Designing an antibody Fv against a tail assembly protein

The target is a tail assembly protein, or possibly one domain of it: MATFTLEKLREAADKKYAPTVIEAGDDSFTLQNLLRMEDSRRKRVSKLLEKADALSDEKEASTDFDATVKIFREIVVEAEANGRGKELVELVNDDAVLIDVVTAWLEASQAGEV

The starting design pairs a heavy chain (HC) with a light chain (LC): VH: EVQLQQSGPELVQPGASVKISCKTSGYFLSFGTVHWVKQSHGKSLEWIGGINLFFGTTSYKQSFKDKATLTVDKSSSTAYMELNSLTSEDSAVYYCATIKKGYWGQGTLVTVSA VL: DILLTQSPAILSVSPGERVSFSCRASQSIDVDLHWFQQRINGSPRLLIEYVLLLASGIPSRFSGSGSGTDFTLTINSVESEDIADYYCQQRYSPLPTFGSGTKLEIK

A model of the two together, with the target as the first chain:
């Protein structure tokens, strides 16, 4: 049978397109799933991802960690749902943790194409 | 447009090692995780581990930690799995996959000679 | 580890019949249950994710239902191209696991 309740469809979609939530003490930050972002922000994030991808295509000696981290900071600013992205970037203040945050968000967002 | 192309079949002797490649292509895969899955003849699928293509960070199922080693060549977007100390129980088809997005390589048959 | 138990091991039906595949989880996995098809000599192919969302290009004769621990894949009218093994998968835990599989045979 192909009949679904709206509630069940919404529940499945919410799991598929779930945001990435980062808890820091009593604070909570929400990185929107790429497919749930407003169009202009999604386009800016897509351009940032293209830029980071171009860096990774260079020889291994040119894997520019600092340049990648700068791009990832911009992605977090764009993706944070409540305009608190700069606050999250400053709070993390650890490039390895920032990369882990963006990696988790990117993994969740790969459920669909940009 | 996402493709995972695996290396060809391997016929190896007990005690030897084998290294299987998984070349990825497609937007976003350069930041994603490639997962490895074992399928013995007539048996179900068993997750081995995963590796992030960009950062090279790995995770393993406990039973495979001493059997499998996952690496990545960032410049070619190629993931590798090396299986060591091969026994007949390692004879299987091995897949690389992006589990969340449902893209699977064609499989690599490894046969450990009796 | 979350164990997924599929039953029966083999389903044998005629073309056009309705068939259902069962998958039972050893603990609640909410709706994080996904279905794969594997034809002979083929790689696994995603059919359904999150219990009921059809993957791109999958015919509407495939549907899924369930939540928590009991899940069902249904083919409304079986076609000859549906001869395959069918696996459920959970991604609720960081360690993804697959069911034992159900083989579909068509008379």
């Amino acid at each position: 049978m192909a009949t679904f309740t709206l509630e069940k469809l919404r529940e499945a979609a919410d799991k598929k397109y779930a945001p990435t939530v980062i808890e820091a003490g009593d604070d909570s930050f929400t990185l929107q799933n790429l497919l749930r972002m407003e169009d202009s922000r999604r386009k800016r994030v897509s351009k940032l991802l293209e830029k980071a991808d171009a860096l990774s295509d260079e020889k291994e000696a040119s894997t520019d960690f600092d340049a990648t981290v700068k791009i990832f900071r911009e992605i977090v600013v764009e993706a944070e749902a409540n305009g608190r992205g700069k606050e999250l970037v400053e709070l993390v203040n650890d490039d390895a943790v920032l990369i882990d945050v963006v990696t988790a968000w990117l993994e969740a967002s790969q459920a669909g194409e940009v | 447009e996402v493709q995972l192309q695996q290396s060809g079949p391997e016929l190896v002797q007990p005690g030897a090692s084998v290294k299987i490649s998984c070349k990825t292509s497609g937007y976003f895969l350069s930041f994603g995780t490639v997962h490895w899955v074992k399928q013995s003849h007539g048996k179900s699928l068993e997750w081995i581990g995963g590796i992030n293509l960009f950062f090279g960070t790995t995770s393993y199922k406990q039973s495979f930690k001493d059997k499998a080693t996952l690496t990545v060549d960032k410049s070619s977007s190629t993931a590798y799995m090396e299986l060591n100390s091969l026994t007949s129980e390692d004879s299987a088809v091995y897949y690389c996959a992006t589990i969340k997005k449902g893209y699977w390589g064609q499989g690599t048959l490894v046969t450990v000679s009796a | 580890d979350i164990l997924l138990t599929q039953s029966p091991a083999i389903l044998s039906v005629s073309p056009g019949e309705r068939v259902s595949f069962s998958c039972r989880a050893s603990q609640s996995i909410d709706v994080d249950l996904h279905w794969f098809q594997q034809r002979i000599n083929g790689s696994p192919r995603l059919l359904i994710e999150y219990v009921l969302l059809l993957a791109s290009g999958i015919p509407s004769r495939f549907s899924g239902s369930g939540s928590g621990t009991d899940f069902t894949l249904t083919i409304n009218s079986v076609e000859s191209e549906d001869i395959a093994d069918y696996y459920c998968q959970q991604r609720y835990s960081p360690l993804p696991t697959f069911g034992s599989g159900t083989k579909l045979e068509i008379k």

Numbering is sequential along each chain. Binder residues carry HC or LC, and unprefixed residues are the target's. All structures and binding outcomes here are computed rather than measured.

The Fv sits on a mostly helical surface. HC F28, F31, F54 and F55 lie against a patch that includes L49, F72, I99 and L106, while HC S30 and T33 hydrogen-bond to D53 and E107. LC Y50, L52 and L53 cover the target's N-terminal region, and LC D30 and E49 form salt bridges with K15 and K16. Each variant is compared with the template, the best design so far.

Problem. LC Y50 rests against A12, K15 and K16, and LC L52 against F4, K8, L9 and A12. What follows from Y to E at position 50 with L to M at position 52?

Solution. The variant is predicted to bind far worse, and the template stays. No reliable pose emerges, so any reason is tentative: glutamate may complement the lysines but cannot supply the ring's broad surface.

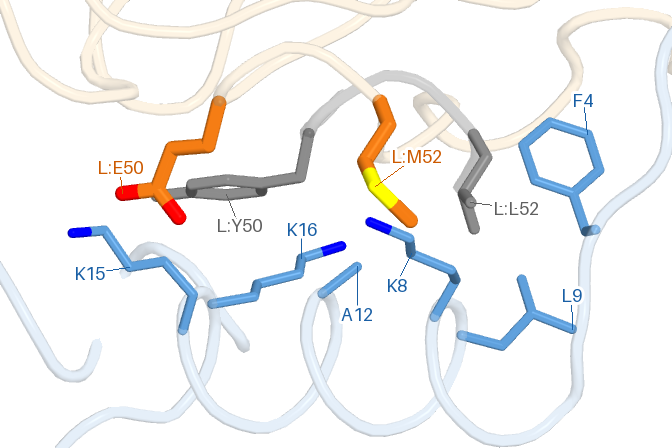
LC Y to E at position 50 and L to M at position 52 near F4, A12, K15 and K16, with old side chains gray, new ones orange and target residues blue. Only one of the repeated predictions is pictured each time, with dashes for its possible hydrogen bonds; the text follows the consensus of the predictions, so the two can differ.

Problem. Suppose those LC sites, facing F4, A12 and their neighbors, receive hydrophobic replacements: Y to I at position 50 and L to F at position 52. What happens?

Solution. Predicted binding is greatly reduced, and both are discarded. The pose is again uncertain, but shape may matter here beyond hydrophobicity.

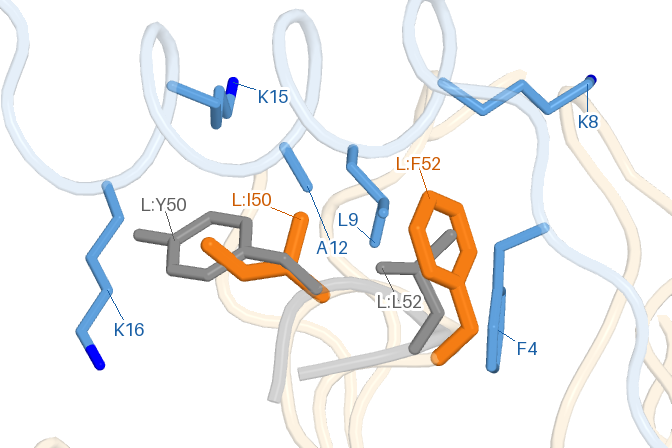
LC Y to I at position 50 and L to F at position 52 near F4, L9, A12 and K16.

Problem. LC L53 touches A12 and K16, next to LC L52 on F4 and L9. How do L to S at position 52 and L to E at position 53 fare?

Solution. They come out far behind in the prediction and are dropped. No trustworthy pose is found; two polar side chains plausibly cover this nonpolar surface poorly.

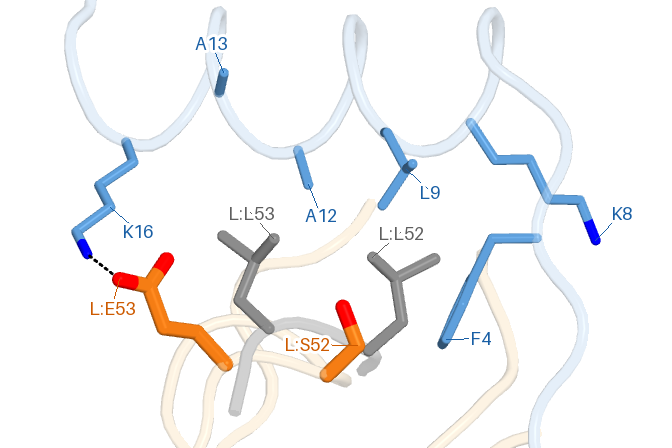
LC L to S at position 52 and L to E at position 53 near F4, L9, A12 and K16.

Problem. HC F55 contacts F72 and I99, and LC L52 contacts F4, K8, L9 and A12. What about HC F to T at position 55 with LC L to V at position 52?

Solution. The pair is predicted to improve binding and enters the template. The valine keeps F4 and L9, the threonine only grazes I99 and D100, and HC F54 now reaches I99. Smaller side chains may let the neighboring ring settle, though neither substitution can be credited alone.

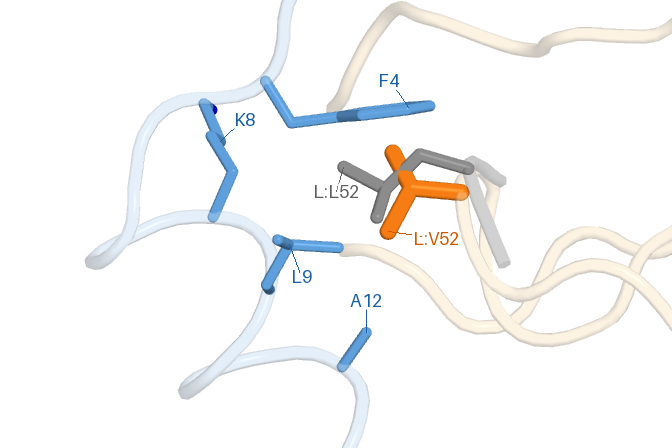
LC L to V at position 52 near F4, K8, L9 and A12.

Problem. HC F54 now lies on T68 and I99, and LC E49 pairs with K16. What do HC F to K at position 54 and LC E to D at position 49 do?

Solution. The calculation strongly disfavors them, so the template stands. The aspartate keeps the salt bridge, but the lysine finds no stable partner, making the lost ring the likelier cause.

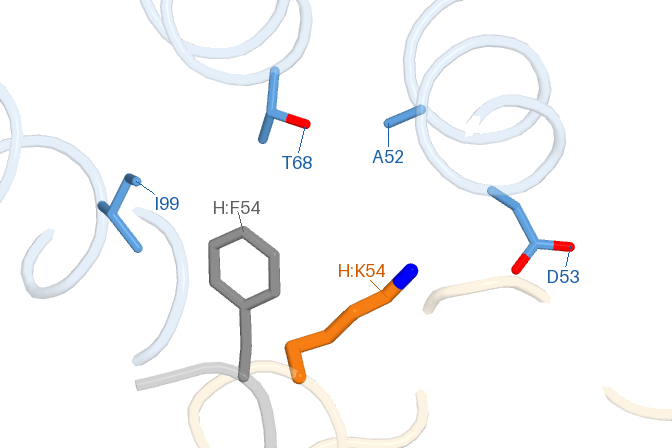
HC F to K at position 54 near T68 and I99.

Problem. HC Y27 lies against E50 and hydrogen-bonds to the backbone of S46 and E50, while LC V31 touches E11 and K15. What comes of HC Y to K at position 27 with LC V to L at position 31?

Solution. Predicted binding is improved, and both are carried forward. The lysine trades the hydrogen bonds for a salt bridge with E50, and the leucine touches just E11. HC F28 also gains D53, and LC V52 gains K8. The new charge pair may contribute, but its effect is not isolated.

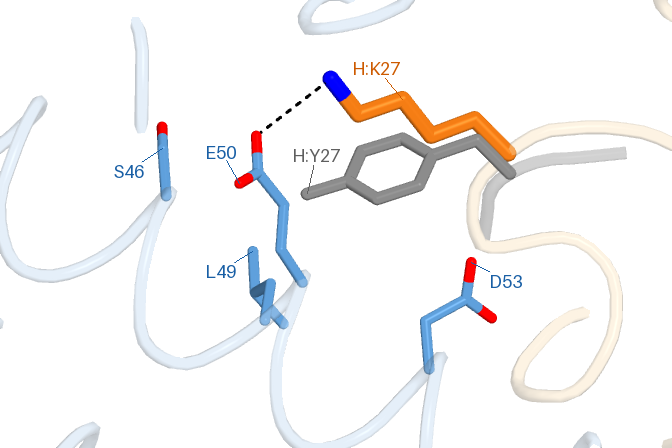
HC Y to K at position 27 near S46, E50 and D53.

Problem. HC G32 hardly reaches E107, and HC K101 rests on Q110. How does the design respond to G to L at position 32 and K to Q at position 101?

Solution. It comes out ahead in the prediction and becomes the template. The leucine settles against L106 and E107, whereas the glutamine holds no lasting contact and LC N76 loses M1. Filling the space beside L106 is a plausible source of the gain.

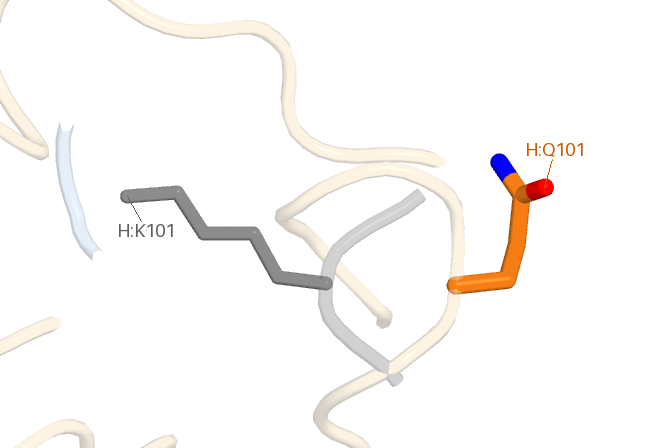
HC K to Q at position 101, with the old binder laid onto the new pose and no target residue close enough to draw.

Problem. HC F28 touches L49, E50, D53 and A111, and HC I99 touches Q110, G112 and E113. What is the effect of F to Y at position 28 with I to P at position 99?

Solution. Predicted binding is essentially unchanged, and the template is retained. The tyrosine preserves most of the ring's contacts, and the proline shifts to E107. HC T98 and K100 gain hydrogen bonds to E113 while HC K27 loses its packing on E50, so gains and losses may cancel.

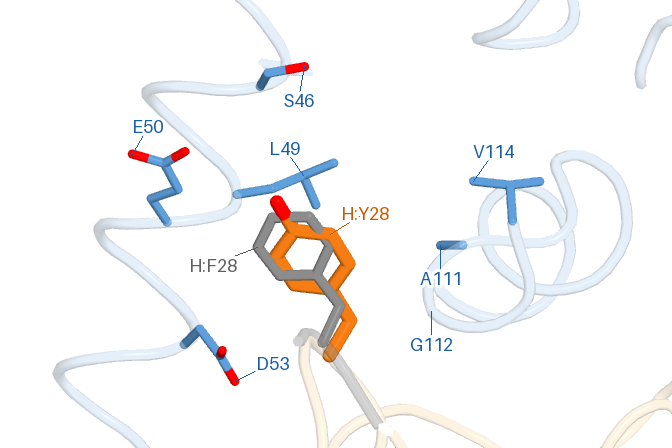
HC F to Y at position 28 near L49, E50, D53 and A111.

Problem. HC G102 has no regular partner, while HC I99 lies along Q110, G112 and E113. What about I to P at position 99 with G to P at position 102?

Solution. The prediction is about level, and neither is adopted. Both prolines touch E113, HC P99 also meets E107, and HC T98 hydrogen-bonds to E113. Extra contacts with the probably flexible target tail seem to add little.

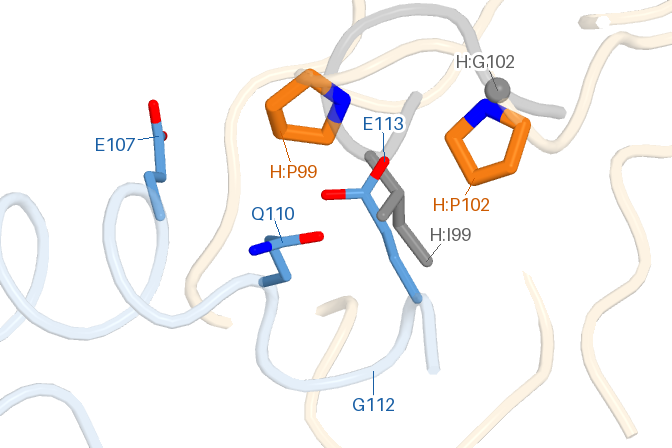
HC I to P at position 99 and G to P at position 102 near E107, Q110, G112 and E113.

Problem. HC L32 sits on L106 and E107, and LC V52 on F4, K8 and L9. How do HC L to Y at position 32 and LC V to N at position 52 compare?

Solution. They are predicted to impair binding and are set aside. The tyrosine loses L106, and the asparagine loses L9 despite hydrogen-bonding to the K8 backbone. Both surrender a hydrophobic contact, which probably outweighs the new bond.

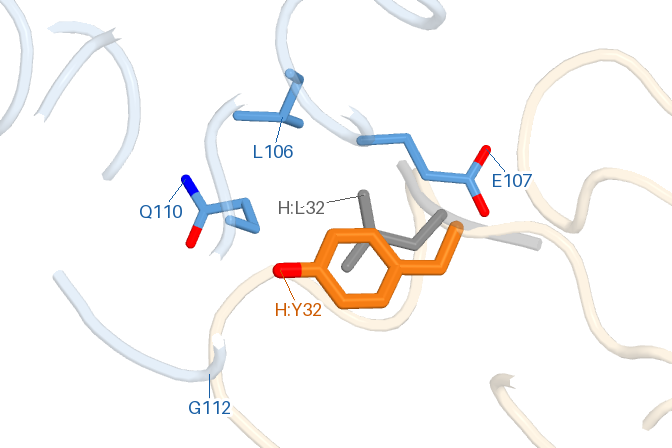
HC L to Y at position 32 near L106 and E107.

Problem. HC F54 covers T68, F72 and I99, and HC Y103 leans on E113. What follows from F to S at position 54 with Y to K at position 103?

Solution. This variant falls far behind in the prediction and is not kept. The serine only brushes I99 and T103, and the lysine makes no steady contact despite the nearby acid. Uncovering the hydrophobic patch is probably costly.

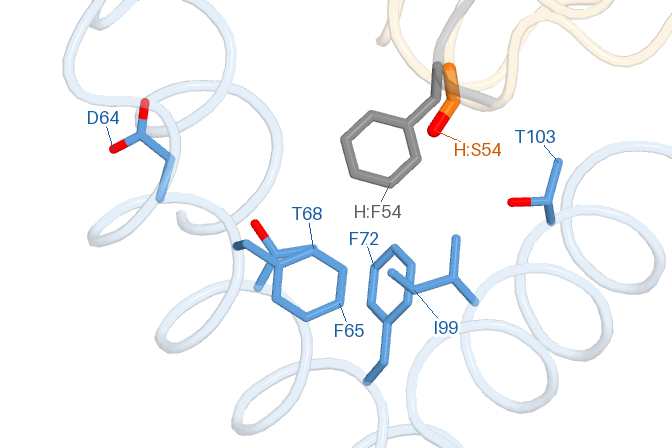
HC F to S at position 54 near T68, F72, I99 and T103.

Problem. With HC F54 on that same patch and LC D30 salt-bridged to K15, what do HC F to L at position 54 and LC D to F at position 30 bring?

Solution. Predicted binding is reduced, so the template holds. The leucine reaches only F72, and the new phenylalanine finds no consistent partner. Thinner packing and the lost salt bridge could each be responsible.

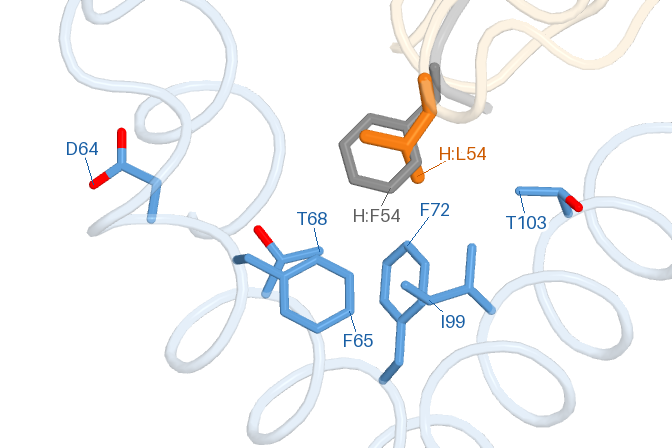
HC F to L at position 54 near T68, F72 and I99.

Problem. HC F28 spans L49, E50, D53 and A111, and HC I99 meets the target's tail. What happens with F to S at position 28 and I to Y at position 99?

Solution. The pair is strongly disfavored by the calculation and left out. The serine scarcely reaches G112, and the tyrosine has no stable contact. HC S30 loses its hydrogen bond to S56 and HC L32 loses L106, suggesting that the whole loop loosens.

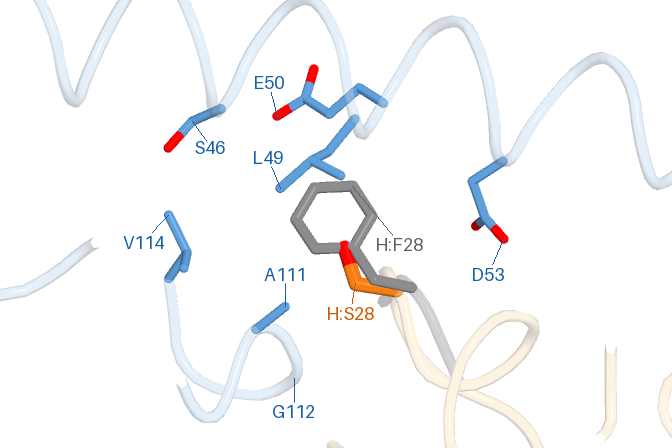
HC F to S at position 28 near L49, E50, D53 and G112.

Problem. HC F31 nestles among A52, D53, F72 and L106, and HC Y103 touches E113. How do F to L at position 31 and Y to I at position 103 fare?

Solution. The variant is predicted to bind worse, and the template remains. The leucine retains only L106, and the isoleucine loses E113. A ring may be needed to span the helices around HC position 31.

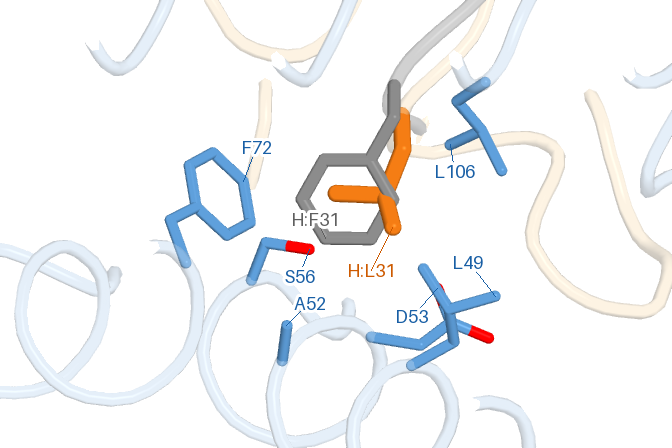
HC F to L at position 31 near A52, D53, F72 and L106.

Problem. LC L31 touches E11, and LC E49 forms its salt bridge with K16. What about L to F at position 31 with E to L at position 49?

Solution. They come out behind in the prediction and are dropped. The phenylalanine adds K8 and A12, but LC V52 loses K8, and the leucine touches K16 without pairing charges. The added packing apparently cannot repay those losses.

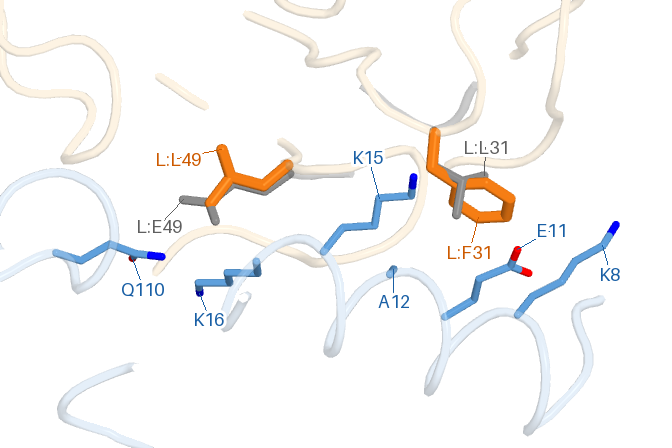
LC L to F at position 31 and E to L at position 49 near K8, E11, A12 and K16.

Problem. HC K100 lies against A108 and Q110, and HC F54 against T68, F72 and I99. What results from F to K at position 54 with K to R at position 100?

Solution. Predicted binding is reduced, and the template is unaltered. The arginine hydrogen-bonds to the A108 backbone, but the lysine only skims S56 and T68, and the HC contacts with S56 from position 30 and L106 from position 32 disappear. The missing ring is again the likely cause.

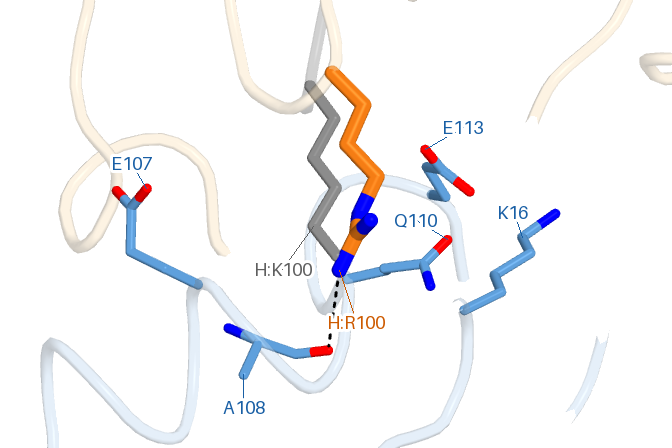
HC K to R at position 100 near A108 and Q110.

Problem. HC T55 lightly touches I99, D100 and T103, while HC F28 spreads from L49 to A111. What do F to V at position 28 and T to I at position 55 do?

Solution. They are predicted to impair binding severely and are not adopted. The isoleucine packs against I99, but the valine keeps only L49. Since tyrosine is tolerated at HC position 28, ring loss is the likelier explanation.

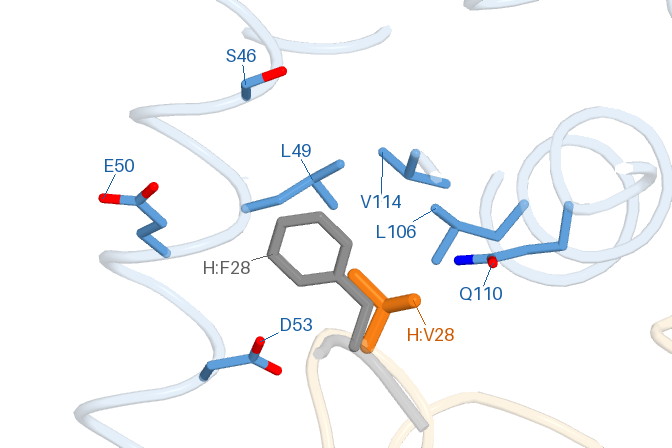
HC F to V at position 28 near L49, E50 and D53.

The best design overall is predicted to bind far better than the start, with a confidently modelled interface. Its HC carries Y to K at position 27, G to L at position 32, F to T at position 55 and K to Q at position 101. Its LC carries V to L at position 31 and L to V at position 52.

Its sequences are: VH: EVQLQQSGPELVQPGASVKISCKTSGKFLSFLTVHWVKQSHGKSLEWIGGINLFTGTTSYKQSFKDKATLTVDKSSSTAYMELNSLTSEDSAVYYCATIKQGYWGQGTLVTVSA VL: DILLTQSPAILSVSPGERVSFSCRASQSIDLDLHWFQQRINGSPRLLIEYVVLLASGIPSRFSGSGSGTDFTLTINSVESEDIADYYCQQRYSPLPTFGSGTKLEIK

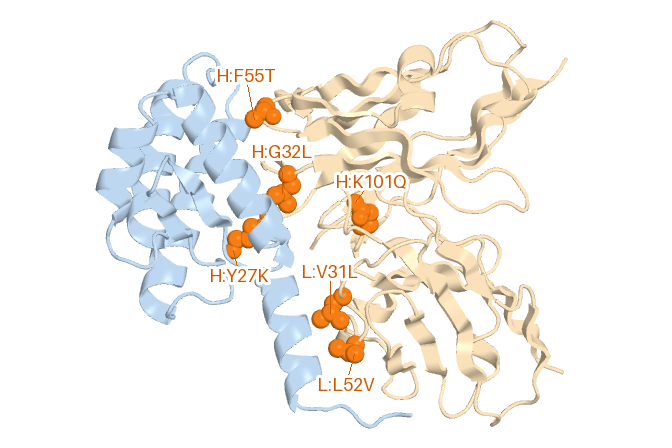
The whole final complex, with the target pale blue, the binder pale orange and side chains that differ from the start as orange spheres.

What does this target want? Substitutions always come in pairs here, so preferences at single positions are inferences. The predictions favor aromatic rings at HC positions 28, 31 and 54, covering L49, F72, I99 and L106, with leucine at HC position 32 and a small threonine at HC position 55. HC S30 and T33 supply hydrogen bonds to D53, S56 and E107. On the LC, the predictions favor tyrosine at position 50, compact valine at position 52 and leucine at position 53, against the N-terminal region. Around these cores they favor complementary charges: HC K27 facing E50, and LC D30 and E49 facing K15 and K16.

The predictions argue against shrinking the HC rings or replacing them with charged side chains, putting polar residues at LC positions 52 and 53, and trading salt bridges for hydrophobic bulk. Extra contacts with E113 bring no clear predicted gain.